An exposed β-strand poses two chemical problems for a binder: its backbone needs hydrogen-bond partners, and its mix of greasy and charged side chains needs suitable neighbours once water is displaced. This site on EcpB, a probable fimbrial chaperone from Burkholderia, combined such a strand with several surrounding loops.

Target sequence: MKPLKLLALAAALMGAQHASAIGIGSLTTEMQENEFYVVKQIKNDDSIAKFVSTEVQEITNPRQLNVLHEQKKDVLISPATVFLPPHRTADVKIYYQGKRDDKERYYQLSFIEQAVSSQSNISDGVSLSAKQRIRLSSILVVRPRMIHFKFEHDGNGRVKNIGNTFVHVTATGKCEEKAATEPKACSRSTFLLPGESGDMRKEKGLVSLQGIGVWKGSEYQYFPMNAAPSKVVAK

Starting minibinder, 70 residues: MTKEQRDSYLDFDQKNAAQSNGIQYLLVEILIPKADADALVASIKKRFPGKKITVLPADDPDYVNIIFVL

Structure prediction before any mutation:
């Protein structure tokens, strides 16, 4: 029993050590209209050093992961590969050098990590965990270089994005909770792509809506229910 | 709502990706030896219950790709 218990523990520890992923922060990375690069911080929360490579591919629609097999020449990565010691962070700069137009562009931003064993004996000082890799992919949004931030709300929870850039919308109110005797305060967040409409009263789990918040970058406005209908135009 | 509150909605770790309303996600792809795949899939199911996990052949016949979205 005791020898079998030790073997099971050792196997579990080895398996778990190779399943750990780096931290990549926000799952939506935004490049604002006046930025030509952004910095993405990655963190190794593991006790094993890692090599991390960064890749980018253009996608058509961030809601559907329709990856285009086009070259990503409009986006440059520096550094493309980094050595990331245990419990350390690194910065990856992502540059946009594509067209300066009124189109918003979406990319799959991928970080590919390989663990490095400190106990392996290999030439030139690097021991990769065999051929194992973990690819973590999230969204990069390059806001239009010629941006038109506009949206409408009706004061009754409906919002329409009439601009050329996505907006982040937050519904604040009360939500159902399984174990609760009454609904509790909550918020729900979503995005509206250019031309999309939403009815924030219909957000999943929301039983009453107290107000909505809308923003792009650092610009934010809050509209309580029954606020006068308006258009919001960025300056 | 403050700028910091807005930043919090856009800056969440991988564990909270499923709370986004369908546009924010984390796509995870793991290339691993076939011998280790079952144990890893079991660990993923335990940590992220209810997630669909796809296992596909890799170019190297001794490896598989494990794919899921958070």
């Amino acid at each position: 029993m005791k020898p079998l218990k030790l073997l099971a523990l050792a196997a579990a520890l080895m398996g778990a050590q190779h399943a750990s992923a780096i931290g990549i922060g926000s799952l939506t990375t935004e490049m604002q209209e006046n930025e030509f690069y952004v910095v993405k911080q990655i963190k190794n929360d593991d006790s094993i050093a890692k090599f991390v490579s960064t890749e980018v591919q253009e996608i058509t629609n961030p809601r559907q992961l329709n990856v285009l097999h086009e070259q990503k020449k409009d986006v440059l990565i520096s550094p493309a590969t980094v050595f990331l010691p245990p419990h350390r962070t690194a910065d990856v700069k992502i540059y946009y050098q594509g067209k300066r137009d009124d189109k918003e562009r979406y990319y799959q931003l991928s970080f590919i990590e390989q663990a490095v064993s400190s106990q392996s004996n290999i030439s030139d000082g690097v021991s990769l965990s065999a051929k194992q890799r973990i690819r973590l992919s999230s969204i990069l949004v390059v806001r239009p270089r010629m941006i038109h931030f506009k949206f409408e709300h009706d004061g009754n929870g409906r919002v329409k994005n009439i601009g050329n850039t996505f907006v982040h919308v937050t519904a604040t109110g009360k939500c159902e909770e399984k174990a609760a005797t009454e609904p509790k305060a909550c918020s729900r967040s979503t995005f509206l792509l250019p031309g999309e409409s939403g009815d924030m009263r219909k957000e999943k789990g929301l039983v009453s809506l107290q107000g909505i918040g809308v923003w792009k970058g650092s610009e934010y406005q809050y509209f309580p229910m029954n606020a006068a209908p308006s258009k919001v135009v960025a300056k | 709502m403050t700028k910091e509150q807005r930043d919090s909605y856009l800056d969440f770790d991988q564990k909270n990706a499923a709370q986004s309303n369908g546009i924010q996600y984390l796509l995870v792809e793991i290339l691993i030896p076939k011998a280790d795949a079952d144990a890893l899939v079991a660990s993923i199911k335990k940590r992220f219950p209810g997630k669909k996990i796809t296992v596909l052949p890799a170019d190297d016949p001794d490896y598989v790709n494990i794919i899921f979205v958070l």

All structures here were predicted, and the outcomes were computed from them rather than measured. Each variant was compared with the parent sequence, meaning the best design up to that point. Target residues are labelled as such, and all others belong to the binder.

The first variant, L31D, altered a leucine in the binder's first strand that paired backbone to backbone with target R133 and rested against it. It was predicted to be severely damaging, and no reliable binding pose emerged. Aspartate might seem a natural partner for arginine, but it is a poor strand former and probably undermined the pairing.

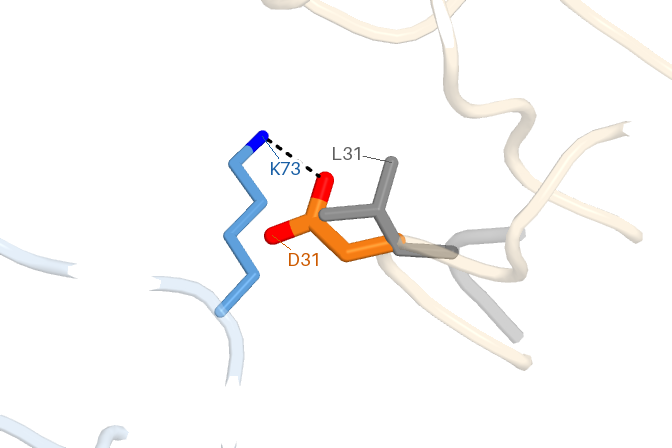
L31D near target K73, with the old binder overlaid on the new pose (old side chain gray, new orange, target residues blue). The close-ups each come from a single predicted structure, whose polar contacts are dashed; the description keeps to bonds found in a majority of the models.

Q14V changed a first-helix glutamine that had no consistent contact with the target. The prediction was that it would be tolerated. Valine found no steady partner either, and although S8 now touched target A19, the parent sequence was kept.

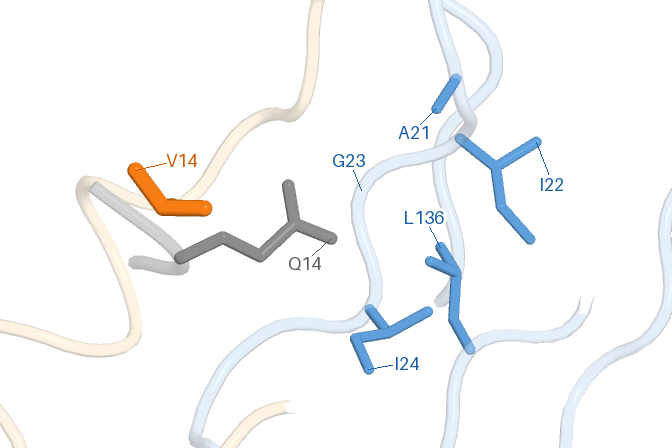
Q14V with target A21, I22, G23, I24 and L136.

L26D/L27I replaced adjacent strand leucines: L26 lay against target L27 and L136, while binder L27 paired with the backbone of target S137. This variant was predicted to be highly damaging and could not be placed with confidence. Burying a charge between leucines was the likelier cause, though the two mutations were not separated.

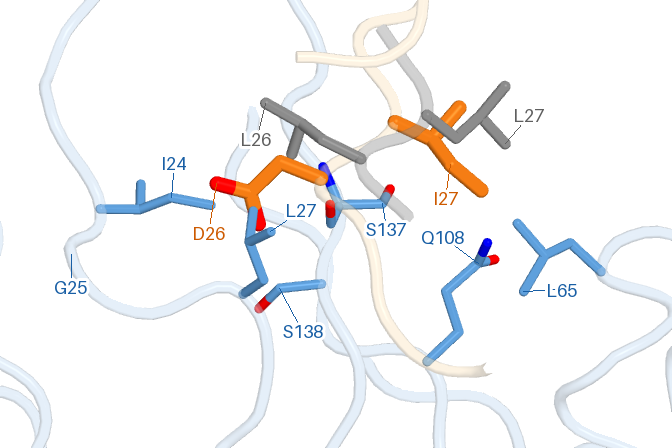
L26D/L27I with target residues including L27, L65 and S137.

In R6T/V28W, the helix arginine had no regular partner, and the strand valine sat against target L136. Heavy damage was predicted. Tryptophan reached target A21, I134 and L136, but the binder shifted and D60 lost its salt bridge to target K131. The ring may have been too large to fit without moving the whole binder.

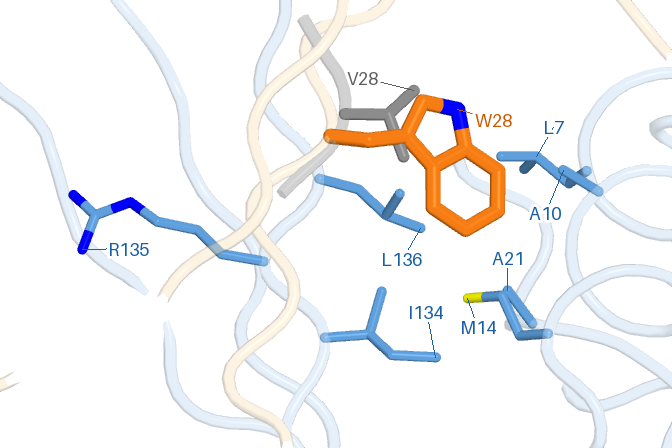
V28W with target residues including A21, I134 and L136.

Y9L exchanged a helix tyrosine that made no lasting target contact. It was predicted to be advantageous and entered the parent sequence. L9 touched target I134 and formed a backbone hydrogen bond with target A19, while Y25 gained contact with target S138. The smaller hydrophobic side chain plausibly let the helix settle closer.

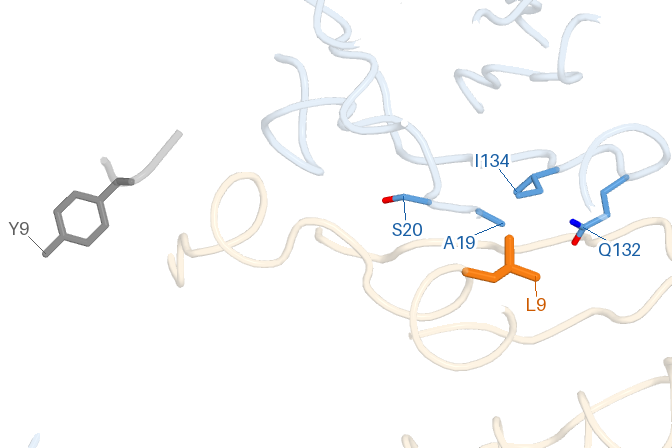
Y9L with target A19, S20, Q132 and I134, the old binder overlaid on the new pose.

E29R reversed the charge of a strand residue that leaned on target R135 and paired with its backbone. The reversal was predicted to be tolerated, and was not carried forward. Both contacts survived despite the neighbouring positive charges, suggesting that backbone pairing mattered more here than charge.

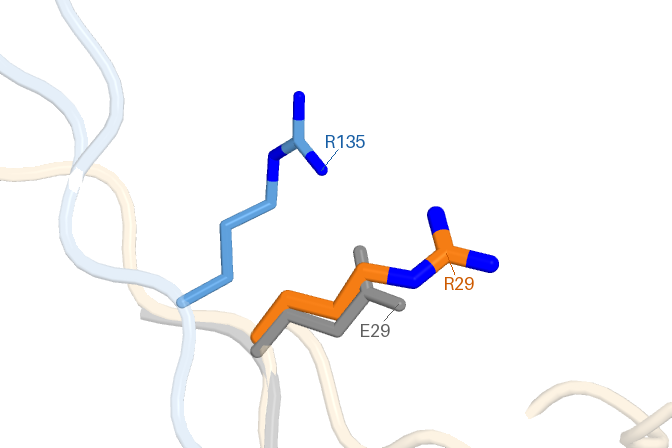
E29R beside target R135.

F12S/I23P involved two regions. F12, in the helix, touched target A21 and L136; I23, in the loop before the first strand, touched target P62, Y106, I139, F166 and F191. Predicted to be advantageous, the pair joined Y9L in the parent sequence. S12 retained target A21, while P23 kept a backbone hydrogen bond to target T28 and traded target Y106 and I139 for V141 and L193. Proline may have stiffened the loop over this hydrophobic patch, but either mutation could have supplied the gain.

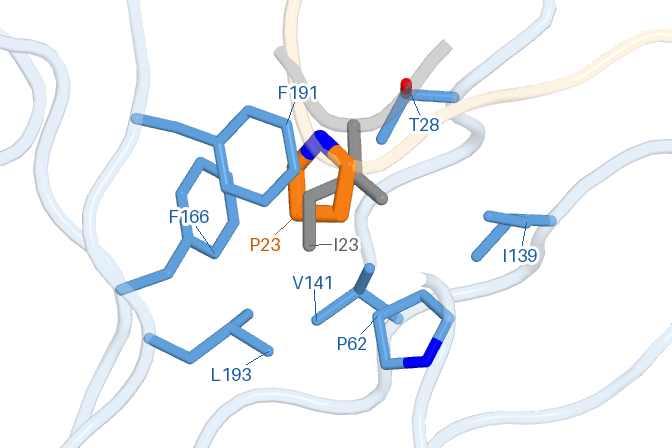
I23P with target residues including T28, P62, V141, F166 and F191.

S8N/E29I changed a helix serine that grazed target S20 and the glutamate that by now formed a salt bridge with target R135. The combination was predicted to be damaging. N8 only brushed target Q17 and S20, and I29 kept the backbone pairing without the bridge. Since arginine had been tolerated at position 29, losing the acid seemed an incomplete explanation, and S8N may have contributed.

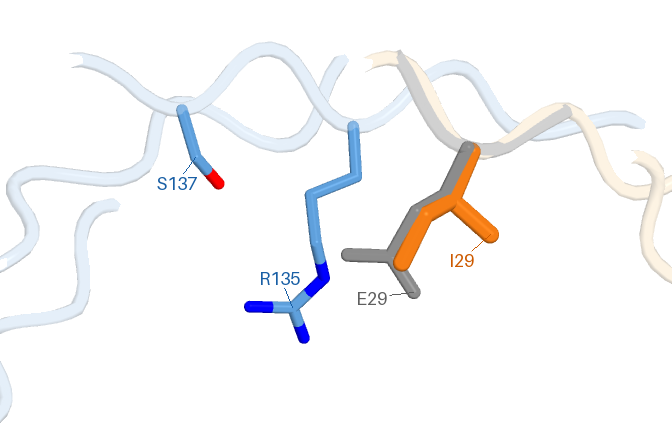
E29I with target R135 and S137.

I30E put an acid at a strand position that lightly touched target R133 and, in the starting design, had rested on target I134. The predicted effect was severely damaging, with no dependable pose. A charged group probably suited these hydrophobic surroundings poorly, and isoleucine's preference for strands was also lost.

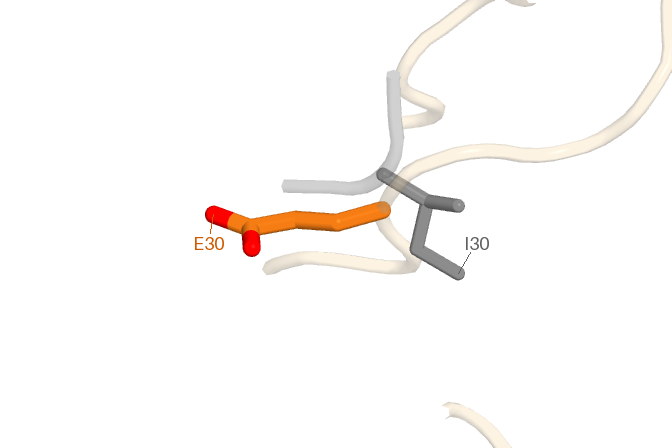
I30E, with the old binder overlaid on the new pose.

L31Y placed an aromatic ring on the residue paired with target R133. Tyrosine was predicted to be tolerated, leaving the parent sequence unchanged. It preserved both pairing and packing, although E29 lost its salt bridge. Unlike aspartate, tyrosine favors strands and can lie along an arginine side chain, which may explain the contrast.

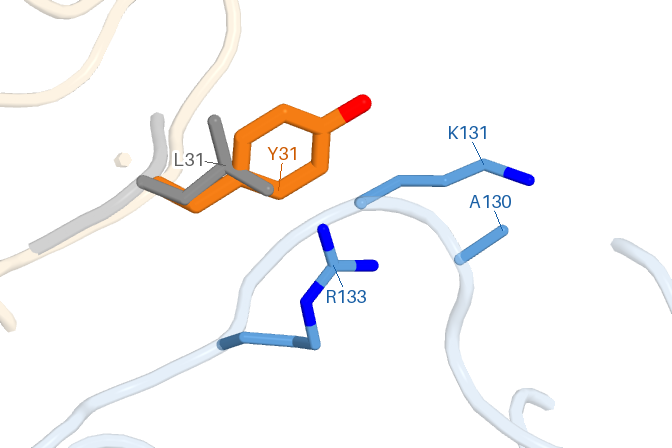
L31Y with target A130, K131 and R133.

P23F enlarged the loop residue covering target P62, V141, F166, F191 and L193. The prediction was essentially neutral, so proline stayed. Phenylalanine added target I139, but the pose moved and contacts elsewhere disappeared, including the hydrogen bond from Y25 to target Q108. Gains and losses may have cancelled.

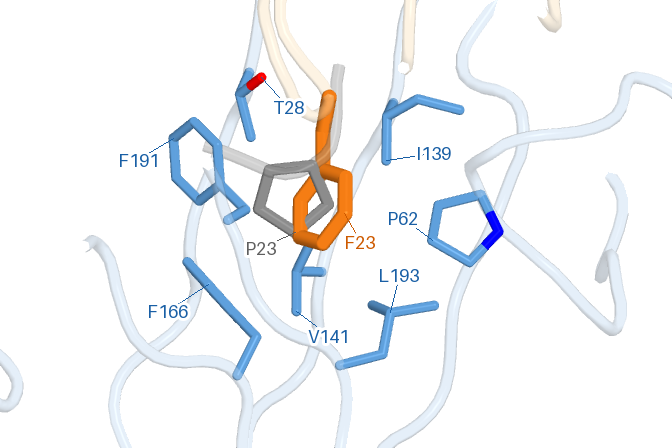
P23F with target residues including P62, I139, V141 and F191.

V28S made the strand residue resting on target L136 smaller and polar. This was predicted to be very damaging. Serine made only glancing contact with target R135 and L136, and new hydrogen bonds from S20 and N21 to target T28 and H168, respectively, did not compensate. Hydrophobic cover at this spot appeared hard to replace.

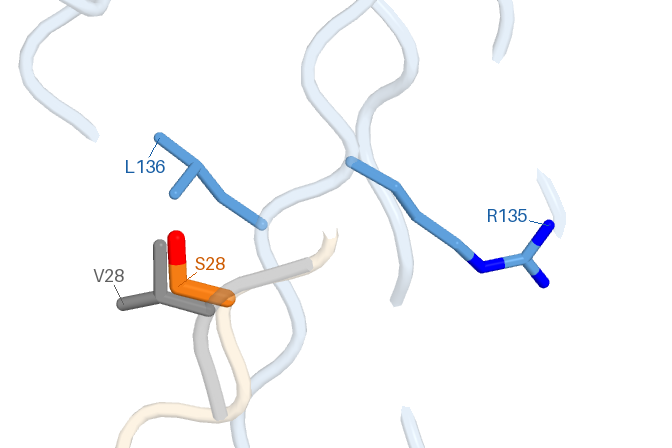
V28S with target R135 and L136.

Q19D/Y25K introduced two charges into the loop. Q19 had touched target G25 and paired with the backbone of target L27; Y25 had lain against target L65 and I139 and hydrogen-bonded to target Q108. Together they were predicted to be damaging. Both new residues merely skimmed the surface, and P23 lost its contacts with target T28, P62 and F166. Either mutation could have loosened the loop.

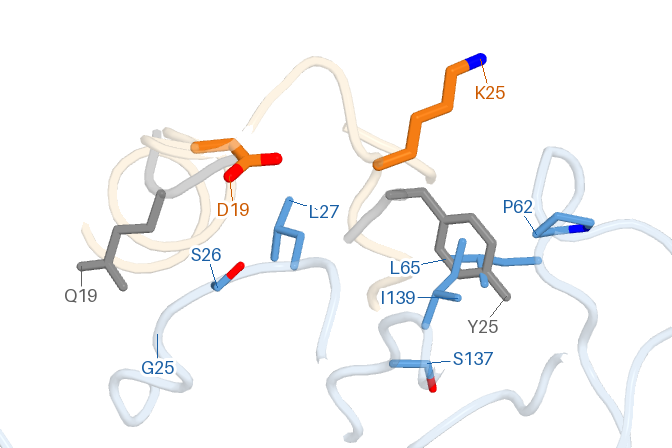
Q19D/Y25K with target residues including G25, L27, L65 and I139.

D13L replaced a helix aspartate at the fringe of target A21 and L136. Leucine was predicted to be advantageous and was added to the parent sequence. Its own contacts remained marginal, though S20 gained a hydrogen bond to target T28 and N21 met target H168. Removing a charge beside a hydrophobic surface may have helped, but the direct contacts did not explain the gain.

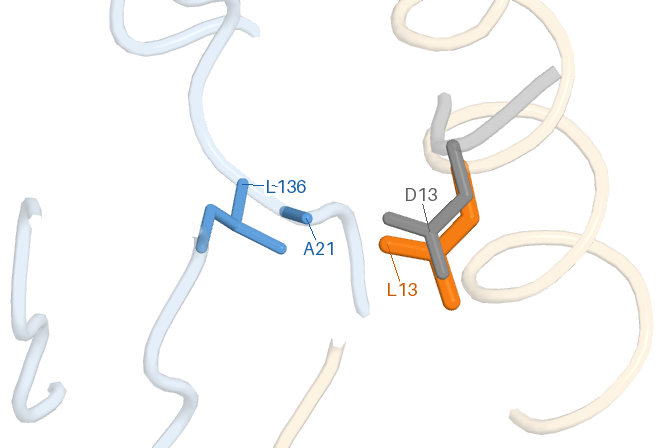
D13L with target A21 and L136.

S12A/L26H changed a helix serine hydrogen-bonded to the backbone of target A21, plus the strand leucine against target L27 and L136. The variant was predicted to be strongly damaging. Alanine lost that hydrogen bond, and S8 lost its own to target S20. Histidine kept both leucine contacts, added target I24 and bonded to the backbone of target S137. Burying a polar ring, weakening the helix's hydrogen bonds, or both could have been responsible.

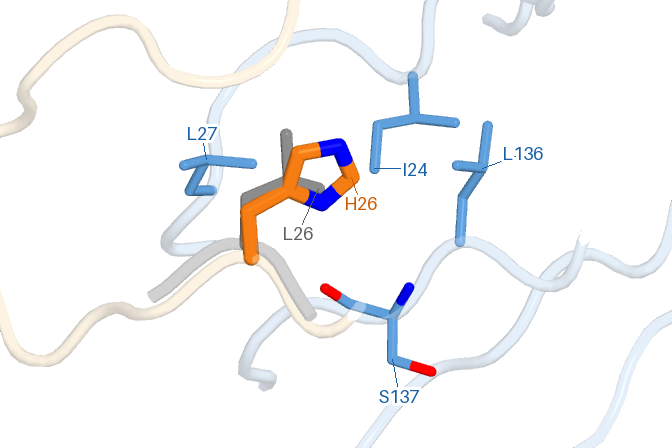
L26H with target I24, L27, L136 and S137.

P23F/L27V altered the proline on the hydrophobic patch and the leucine paired with target S137. These were predicted to be tolerated, and neither was retained. F23 covered much the same patch without the hydrogen bond to target T28. V27 lost its packing but kept the pairing, suggesting that the backbone did most of the work there.

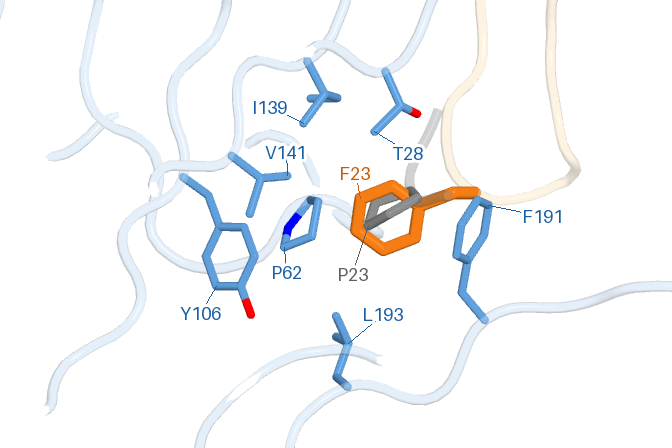
P23F with target residues including T28, P62, Y106 and F191.

K15E/E29R reversed two charges, on a helix lysine with no stable target contact and on the glutamate bridged to target R135. Little change was predicted, and the parent sequence stood. E15 remained uninvolved, while R29 kept the backbone pairing, again implying that the salt bridge was dispensable.

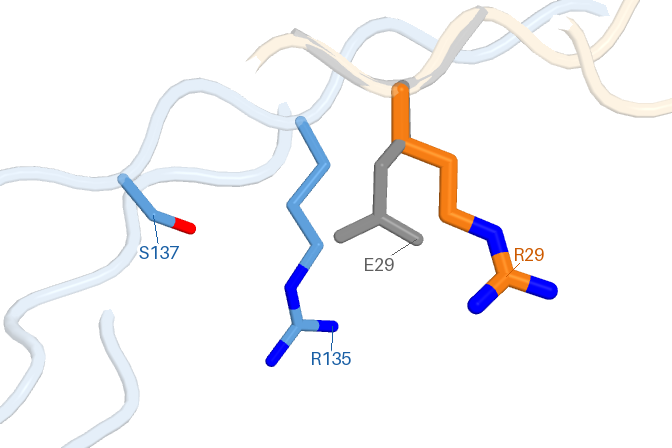
E29R with target R135 and S137.

The best design overall carried Y9L/F12S/D13L/I23P. It had a confidently modelled interface and was predicted to be far better than the start.

Final sequence: MTKEQRDSLLDSLQKNAAQSNGPQYLLVEILIPKADADALVASIKKRFPGKKITVLPADDPDYVNIIFVL

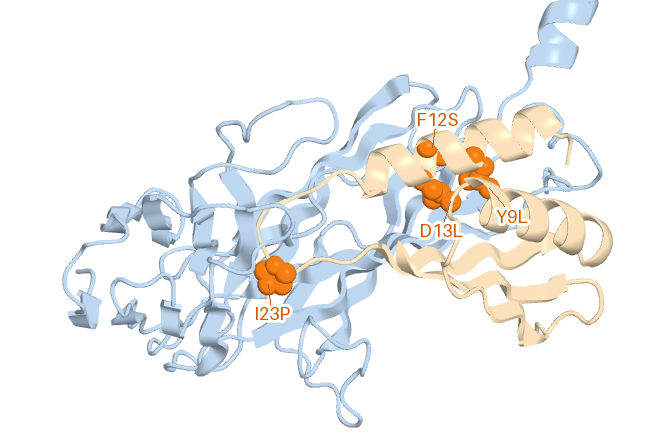
The final complex, with the target pale blue, the binder pale orange and side chains that differ from the start as orange spheres.

Taken together, the predictions favored a binder strand whose positions 27, 29 and 31 paired with target S137, R135 and R133. Those positions accepted some variety, whereas the intervening 26, 28 and 30 did best as medium-sized aliphatic residues facing target L27, L136 and I134. In the loop, the favored arrangement put proline or phenylalanine at 23, over target P62 and F191, and kept tyrosine at 25. The best helix had leucines at 9 and 13, with serines at 8 and 12 hydrogen-bonding to the target's A19 to A21 segment.

The clearest things to avoid were aspartate at 31, glutamate at 30 and serine at 28. On the less direct evidence of paired mutations, the predictions also disfavored polar residues at 26, tryptophan at 28, and the combinations Q19D/Y25K and S8N/E29I.